# A helical minibinder on a glucose transporter subunit

The starting design was a 70-residue minibinder that rested its second and third helices against PTS glucose transporter subunit IIA from Enterococcus avium. Every structure and binding effect described here came from calculation, with no experiment behind it.

Target: MFNFFKKKKNDNNIYSPCKGVMKPVEEVKDEVFSSKAMGEGFAVKPKDGAIFSPVNGEIMSVFPTKHALGIKTIDGTEVLVHVGLDTVELEGKPFTMLVEEGAMVNQNTQLLEVDLEMIAQEGKGDDIIVVFPGAKNVPKLDVVGEVSAGVIIGSIK

Starting design: SEELIRFARSILEKLRRKGKPDLFDLFQFLLNIFLRSVAEGAAGEISDEEGRESEEWFAEAAQMFYNRAQ

The two are predicted to dock like this:
Amino acid sequence: MFNFFKKKKNDNNIYSPCKGVMKPVEEVKDEVFSSKAMGEGFAVKPKDGAIFSPVNGEIMSVFPTKHALGIKTIDGTEVLVHVGLDTVELEGKPFTMLVEEGAMVNQNTQLLEVDLEMIAQEGKGDDIIVVFPGAKNVPKLDVVGEVSAGVIIGSIK
Amino acid sequence: SEELIRFARSILEKLRRKGKPDLFDLFQFLLNIFLRSVAEGAAGEISDEEGRESEEWFAEAAQMFYNRAQ
Repeated sequence: MFNFFKKKKNDNNIYSPCKGVMKPVEEVKDEVFSSKAMGEGFAVKPKDGAIFSPVNGEIMSVFPTKHALGIKTIDGTEVLVHVGLDTVELEGKPFTMLVEEGAMVNQNTQLLEVDLEMIAQEGKGDDIIVVFPGAKNVPKLDVVGEVSAGVIIGSIK
Repeated sequence: SEELIRFARSILEKLRRKGKPDLFDLFQFLLNIFLRSVAEGAAGEISDEEGRESEEWFAEAAQMFYNRAQ
């Protein structure tokens, strides 16, 4: 079984994707997220536009408008990073994607740069939303309030 | 499993027709997760129980998006 030879200590930590103010996903002002239709998760209202990976894993997809991307952890947990609310309407203009499908990422890997001023000028929400659709183990989040990029905020159990 | 996938595709079609691109993209992402789990099940990479749990999860998600597509 090839997995036995590749099995290592897995970092199952969840990291803040950015500097900002963290809140549970229930507080996001969009019912698709707050109702947990996309799964358990959290959001960070960013203080700057540098967005890093909240997990250790592989980039599985980048949405065409670059407002969202999917990550799969070594243990197979699916993670969506969604930048803002209704930002698909901005057609990618605020986003500079710094990774591509197949890239291996960790908490020190910047995924994209976000023009927060443009998002605000267009009247959109700028929450950085992280959700775990279909996760068998509910992520345990140990922190709320002010966070720095890359700090541990919880774990995938 | 094939019936659930057909239901999911009908939801995507309705979301496209109603001009809901955010919901379309989000549900497409969920469907892709489910399709990967089906492929893993066929390849013997996950247990029958894991496959069942994935199907149950996706069926619930599909119902929630169906309701929002109305």

On the binder's second helix, Leu26, Phe29 and Leu30 covered a hydrophobic patch that included the target's Phe33, Met38, Phe63, Leu80 and Pro133. From its third helix, Trp57 lay against target Pro133 and Gly134, while Met64 and Phe65 met target Ala37 and Met38. Each step below changed the binder and was compared with the best design so far.

## The Val32 edge and the central patch

The first step, Met64Tyr, came out ahead in the prediction. Methionine had touched only target Ala37. Tyrosine kept that contact, reached target Val32 and hydrogen-bonded to its backbone, while binder Leu26 also gained contact with Val32. The closer fit along this edge may explain the gain, and the swap was carried forward.

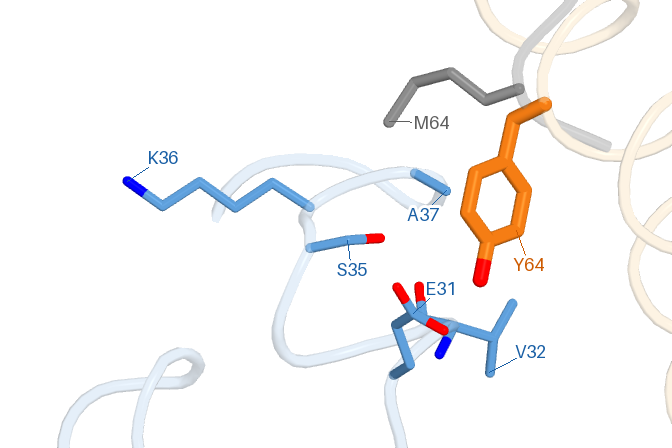
Met64Tyr near target Val32, Ser35 and Ala37, with the old side chain in gray, the new one in orange and target residues in blue. Here and below, any dashes link polar atoms that lie close in one sampled model; the text goes by what most predictions agree on, which may be fewer bonds.

Phe29Trp left the modelled interaction about the same. The larger ring kept target Phe63, Gly70 and Leu80, reached Met38, Val79 and Pro133, and hydrogen-bonded to Ser61, although binder Ile33 lost target Pro133. The site apparently had room for tryptophan without rewarding it, so Phe29 stayed.

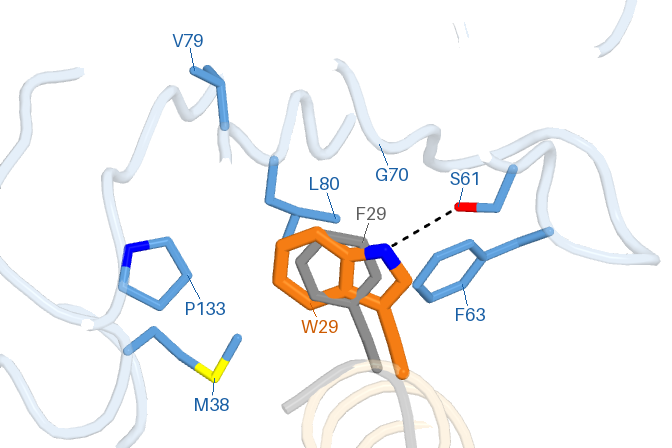
Phe29Trp among target Met38, Ser61, Phe63, Leu80 and Pro133.

Leu26Tyr with Phe65Ala fell far behind in the prediction. Tyr26 gave up target Phe33 while gaining Phe63 and a hydrogen bond to His82. Ala65 was too short to maintain phenylalanine's contacts with target Val32 and Met38, and binder Tyr64 lost its backbone hydrogen bond. Either swap could have contributed.

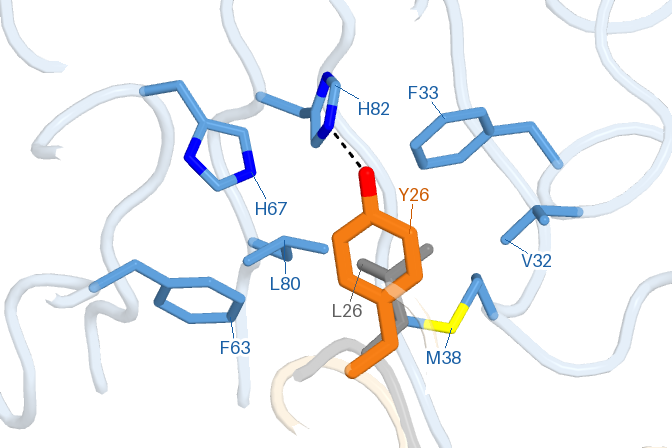
Leu26Tyr near target Val32, Phe33, Met38, Phe63 and His82.

The calculation also strongly disfavored Leu26Ile with Phe29Ile. Leucine and phenylalanine had spanned the central patch, from target Val32 to Leu80, but with the isoleucines the binder could not be placed reliably. Branching close to the backbone may have spoiled the fit, though there were no dependable contacts to check.

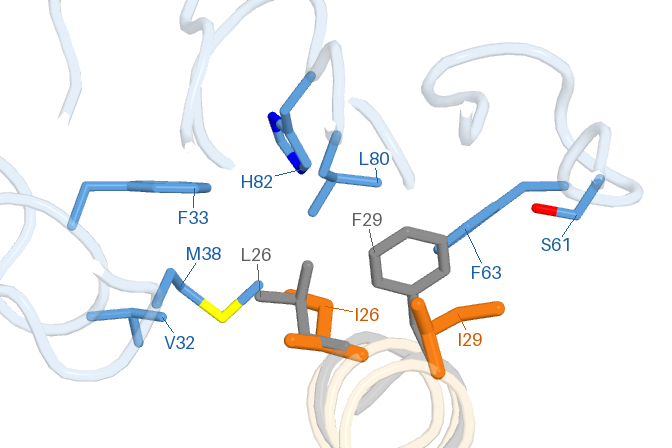
Leu26Ile and Phe29Ile with target Phe33, Met38, Phe63 and Leu80.

With Leu26Phe alone, the modelled interaction got weaker. The ring retained target Val32, Phe33 and Met38 and added His82, but binder Leu23, Tyr64 and Phe65 all lost interactions with Val32. A bulkier residue here seemed to gain contact at its neighbors' expense.

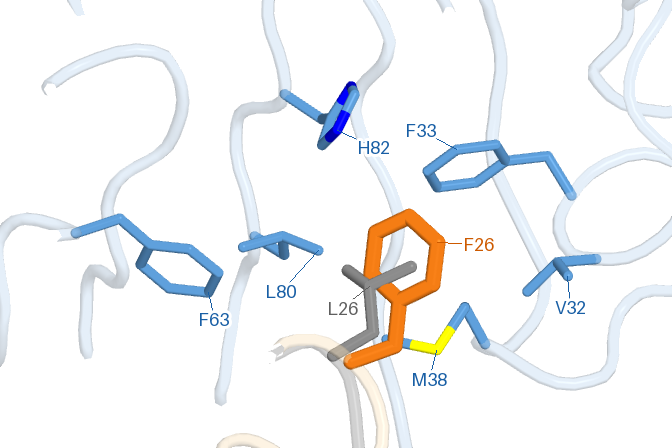
Leu26Phe beside target Val32, Phe33, Met38 and His82.

Phe65His came out behind in the prediction. Phenylalanine had rested against target Val32 and Met38, whereas histidine only grazed them. A smaller, more polar ring was probably a poorer cover for these nonpolar side chains.

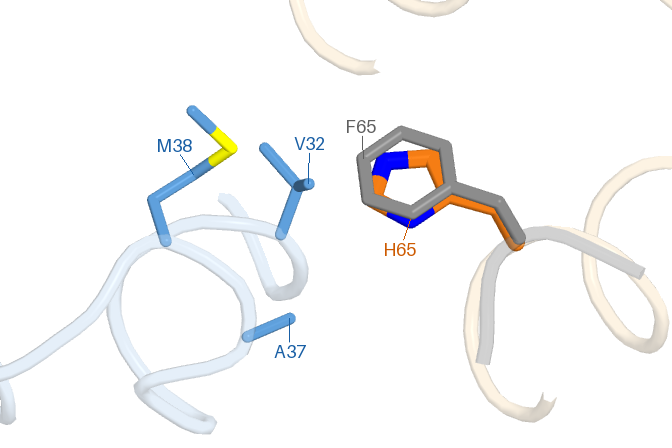
Phe65His near target Val32, Ala37 and Met38.

Phe65Leu made the modelled interaction much weaker. Leucine lost target Met38 and scarcely reached Val32, which binder Leu23 and Leu26 also let go. Binder Tyr64 shifted its hydrogen bonding to target Ser35 and the Glu31 backbone. Being hydrophobic was evidently not enough at position 65, where the size and shape of phenylalanine seemed to matter too.

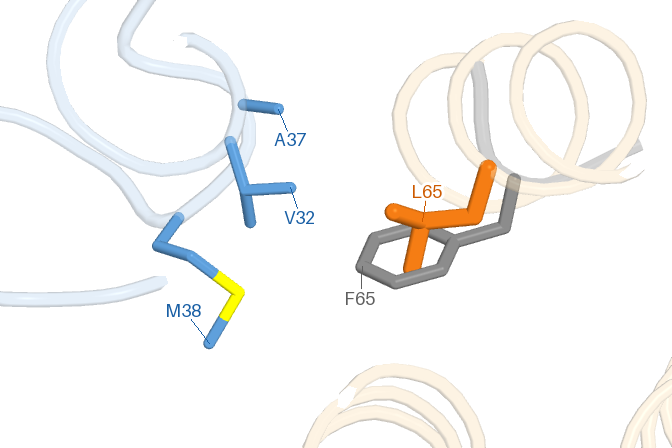
Phe65Leu near target Val32, Ala37 and Met38.

## The rim around Phe63, His82 and Gly134

Asp25Leu together with Ser37Arg was favored by the calculation. Leu25 replaced a charge beside target Phe63 with a nonpolar side chain that also reached Pro64. Serine had made no lasting contact, but the longer Arg37 lay against target Gly134 and hydrogen-bonded to its backbone. Binder Asp22 also gained hydrogen bonds to target His67 and His82 and no longer sat near the like charge of Asp86. Both swaps were carried forward, with their separate shares unknown.

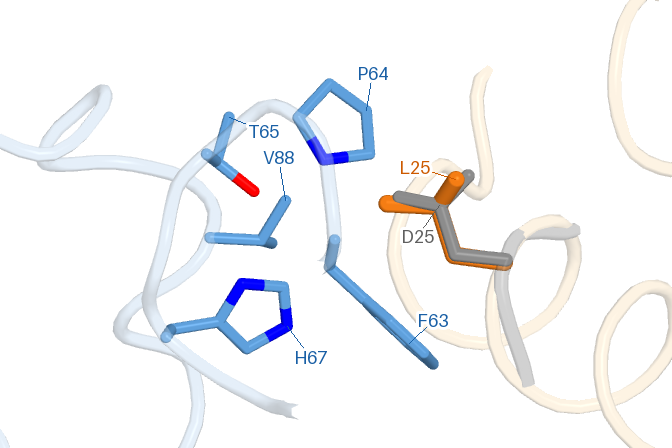
Asp25Leu near target Phe63, Pro64, His67 and Val88.

The next step restored two starting residues, Arg37Ser and Tyr64Met, and came out behind in the prediction. The hydrogen bonds to the backbones of target Gly134 and Val32 disappeared, as did binder Leu26's contact with Val32. Because the methionine had already fared less well than tyrosine, this step did not establish the arginine's worth.

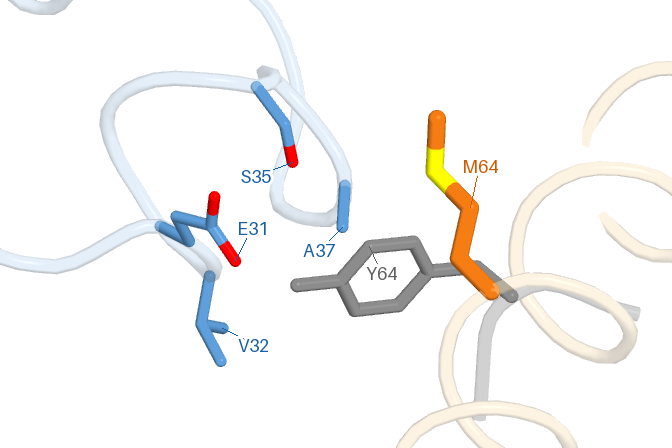
Tyr64Met near target Glu31, Val32, Ser35 and Ala37.

Asp22Glu with Trp57Phe made little difference to the calculation. Glutamate preserved the hydrogen bonds to target His67 and His82, and Phe57 kept target Pro133 and Gly134 while adding Met38 and Gly39. Binder Arg37, however, lost its backbone hydrogen bond. These conservative swaps seemed to fill much the same roles, and neither was kept.

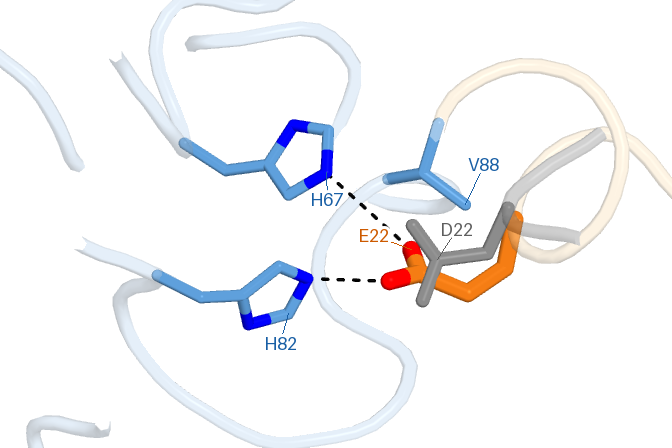
Asp22Glu beside target His67, His82 and Val88.

## Along the margins, from Val32 to Lys72

After Leu23Asn, the modelled interaction was essentially unchanged. The polar asparagine only brushed target Val32, where leucine had made a firmer contact, and binder Lys20 gained a salt bridge to target Asp86. Leu23 stayed, although its contact looked dispensable.

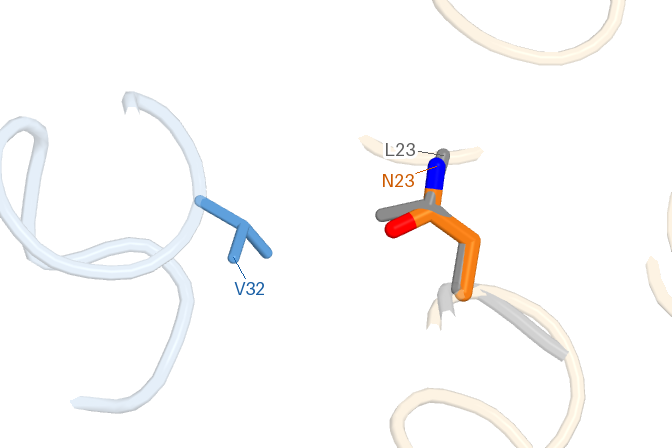
Leu23Asn beside target Val32.

Tyr64Asp came out about level in the prediction. The short, charged aspartate lost tyrosine's interactions with target Val32 and hardly reached Ala37. Binder Arg68 picked up Val32 and a hydrogen bond to target Ser35, which may have compensated. Tyr64 was retained, but its hydrogen bond did not appear essential.

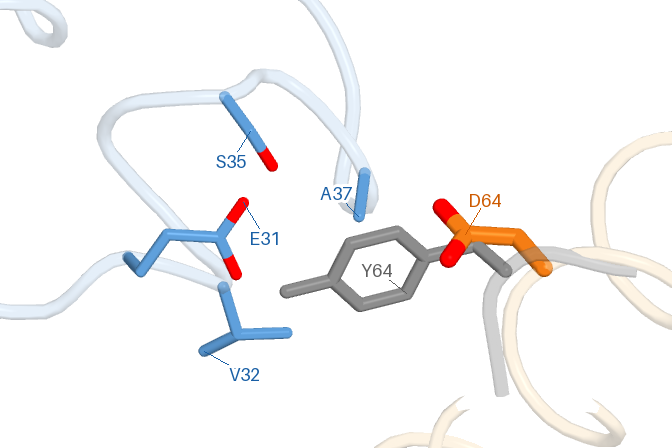
Tyr64Asp near target Glu31, Val32, Ser35 and Ala37.

The calculation neither favored nor disfavored Ile33Val with Glu50Ala. The smaller valine kept target Glu78 but lost Pro133, and alanine removed a salt bridge to target Lys136. Binder Asp22 also lost its hydrogen bonds to the target histidines. These outlying interactions may have contributed little, and the best design so far stood.

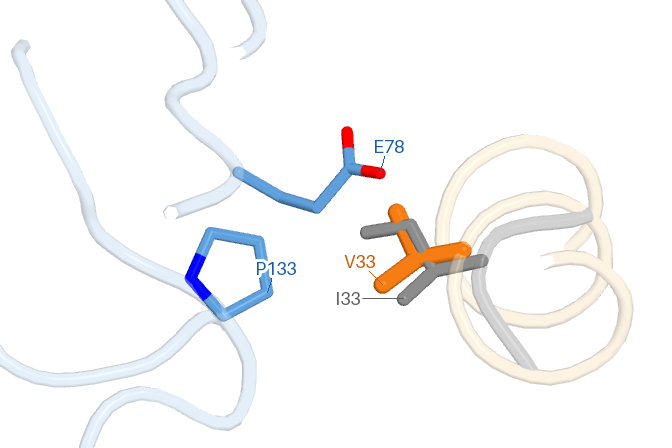
Ile33Val beside target Glu78 and Pro133.

Leu30Val with Tyr64Leu weakened the modelled interaction. Val30 still touched target Met38 but fell short of Pro133. Leu64 retained only target Ala37, losing tyrosine's contact and hydrogen bond with Val32. Coverage shrank at both sites, so neither swap could be blamed alone.

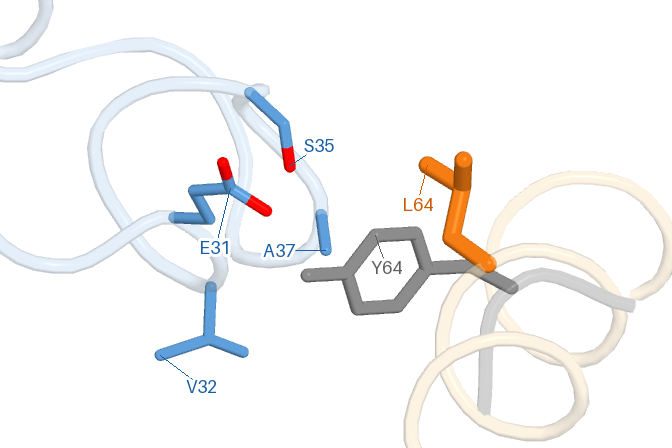
Tyr64Leu near target Glu31, Val32, Ser35 and Ala37.

Leu25Lys with Tyr64Val finished far behind in the prediction. Lysine still lay against target Phe63 and Pro64, but brought a charge to that nonpolar spot. Valine reached only target Ala37, binder Leu23 and Leu26 lost Val32, and binder Glu40 lost its salt bridge to target Lys72. The charge and the loosened edge were both plausible costs.

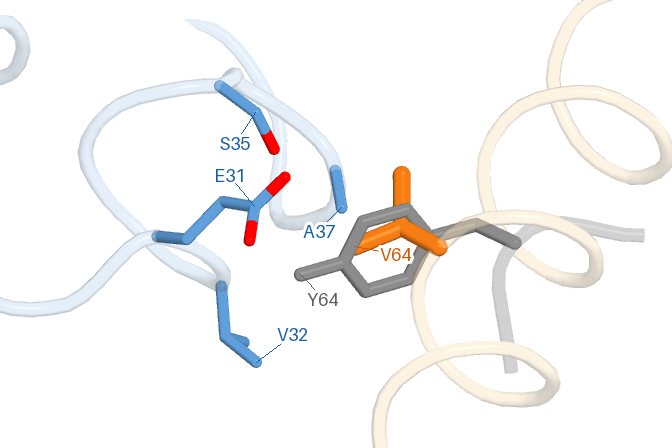
Tyr64Val near target Glu31, Val32, Ser35 and Ala37.

On its own, Tyr64Ile was disfavored by the calculation. Isoleucine kept target Ala37 but lost Val32, as did binder Leu26. With aspartate, Leu26 had held that contact and Arg68 had added another, suggesting that overall coverage of Val32 mattered more than hydrophobicity at position 64.

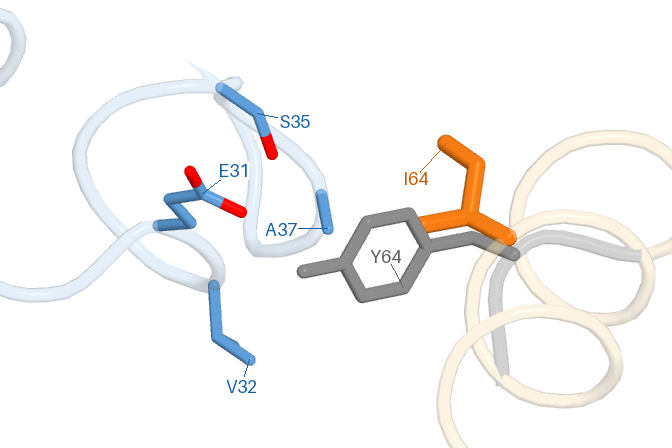
Tyr64Ile near target Glu31, Val32, Ser35 and Ala37.

Glu40Asp left the prediction roughly where it was. The shorter acid lost glutamate's salt bridge to target Lys72 and made no lasting contact in its place. Water competes well for charges at an interface's edge, which may explain the indifference. Glu40 stayed.

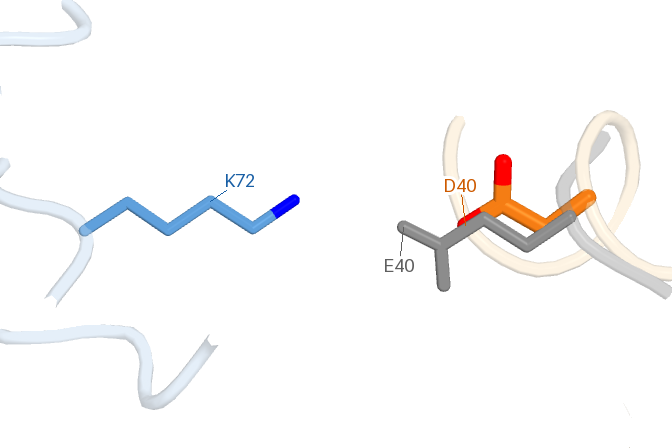
Glu40Asp beside target Lys72.

## The whole interface

The best design overall carried Asp25Leu, Ser37Arg and Met64Tyr. It came out far ahead of the start in the prediction, with a confidently modelled interface.

Final design: SEELIRFARSILEKLRRKGKPDLFLLFQFLLNIFLRRVAEGAAGEISDEEGRESEEWFAEAAQYFYNRAQ

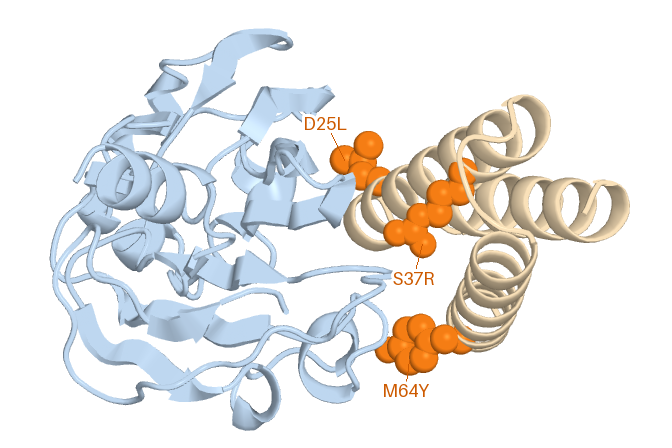
The final complex, with the target in pale blue, the binder in pale orange and the side chains that differ from the start as orange spheres.

The predictions favored a binder that closely covered the target's hydrophobic patch and its Val32 edge. That meant leucine at binder position 26, phenylalanine at 65 and a large aromatic ring at 29, supported by Leu30 and an aromatic residue at 57. Tyrosine suited position 64, although aspartate did about as well. At the rim, Leu25 against target Phe63 and Pro64 was favored as a pair with Arg37 reaching the Gly134 backbone. Binder Leu23 and the salt bridges to target Lys72 and Lys136 appeared to matter less.

The calculations argued against aromatic bulk at position 26, isoleucines at 26 and 29 together, smaller side chains at 65, and methionine or branched aliphatic residues at 64. They favored side chains that fitted their own site while leaving their neighbors' contacts with the target intact.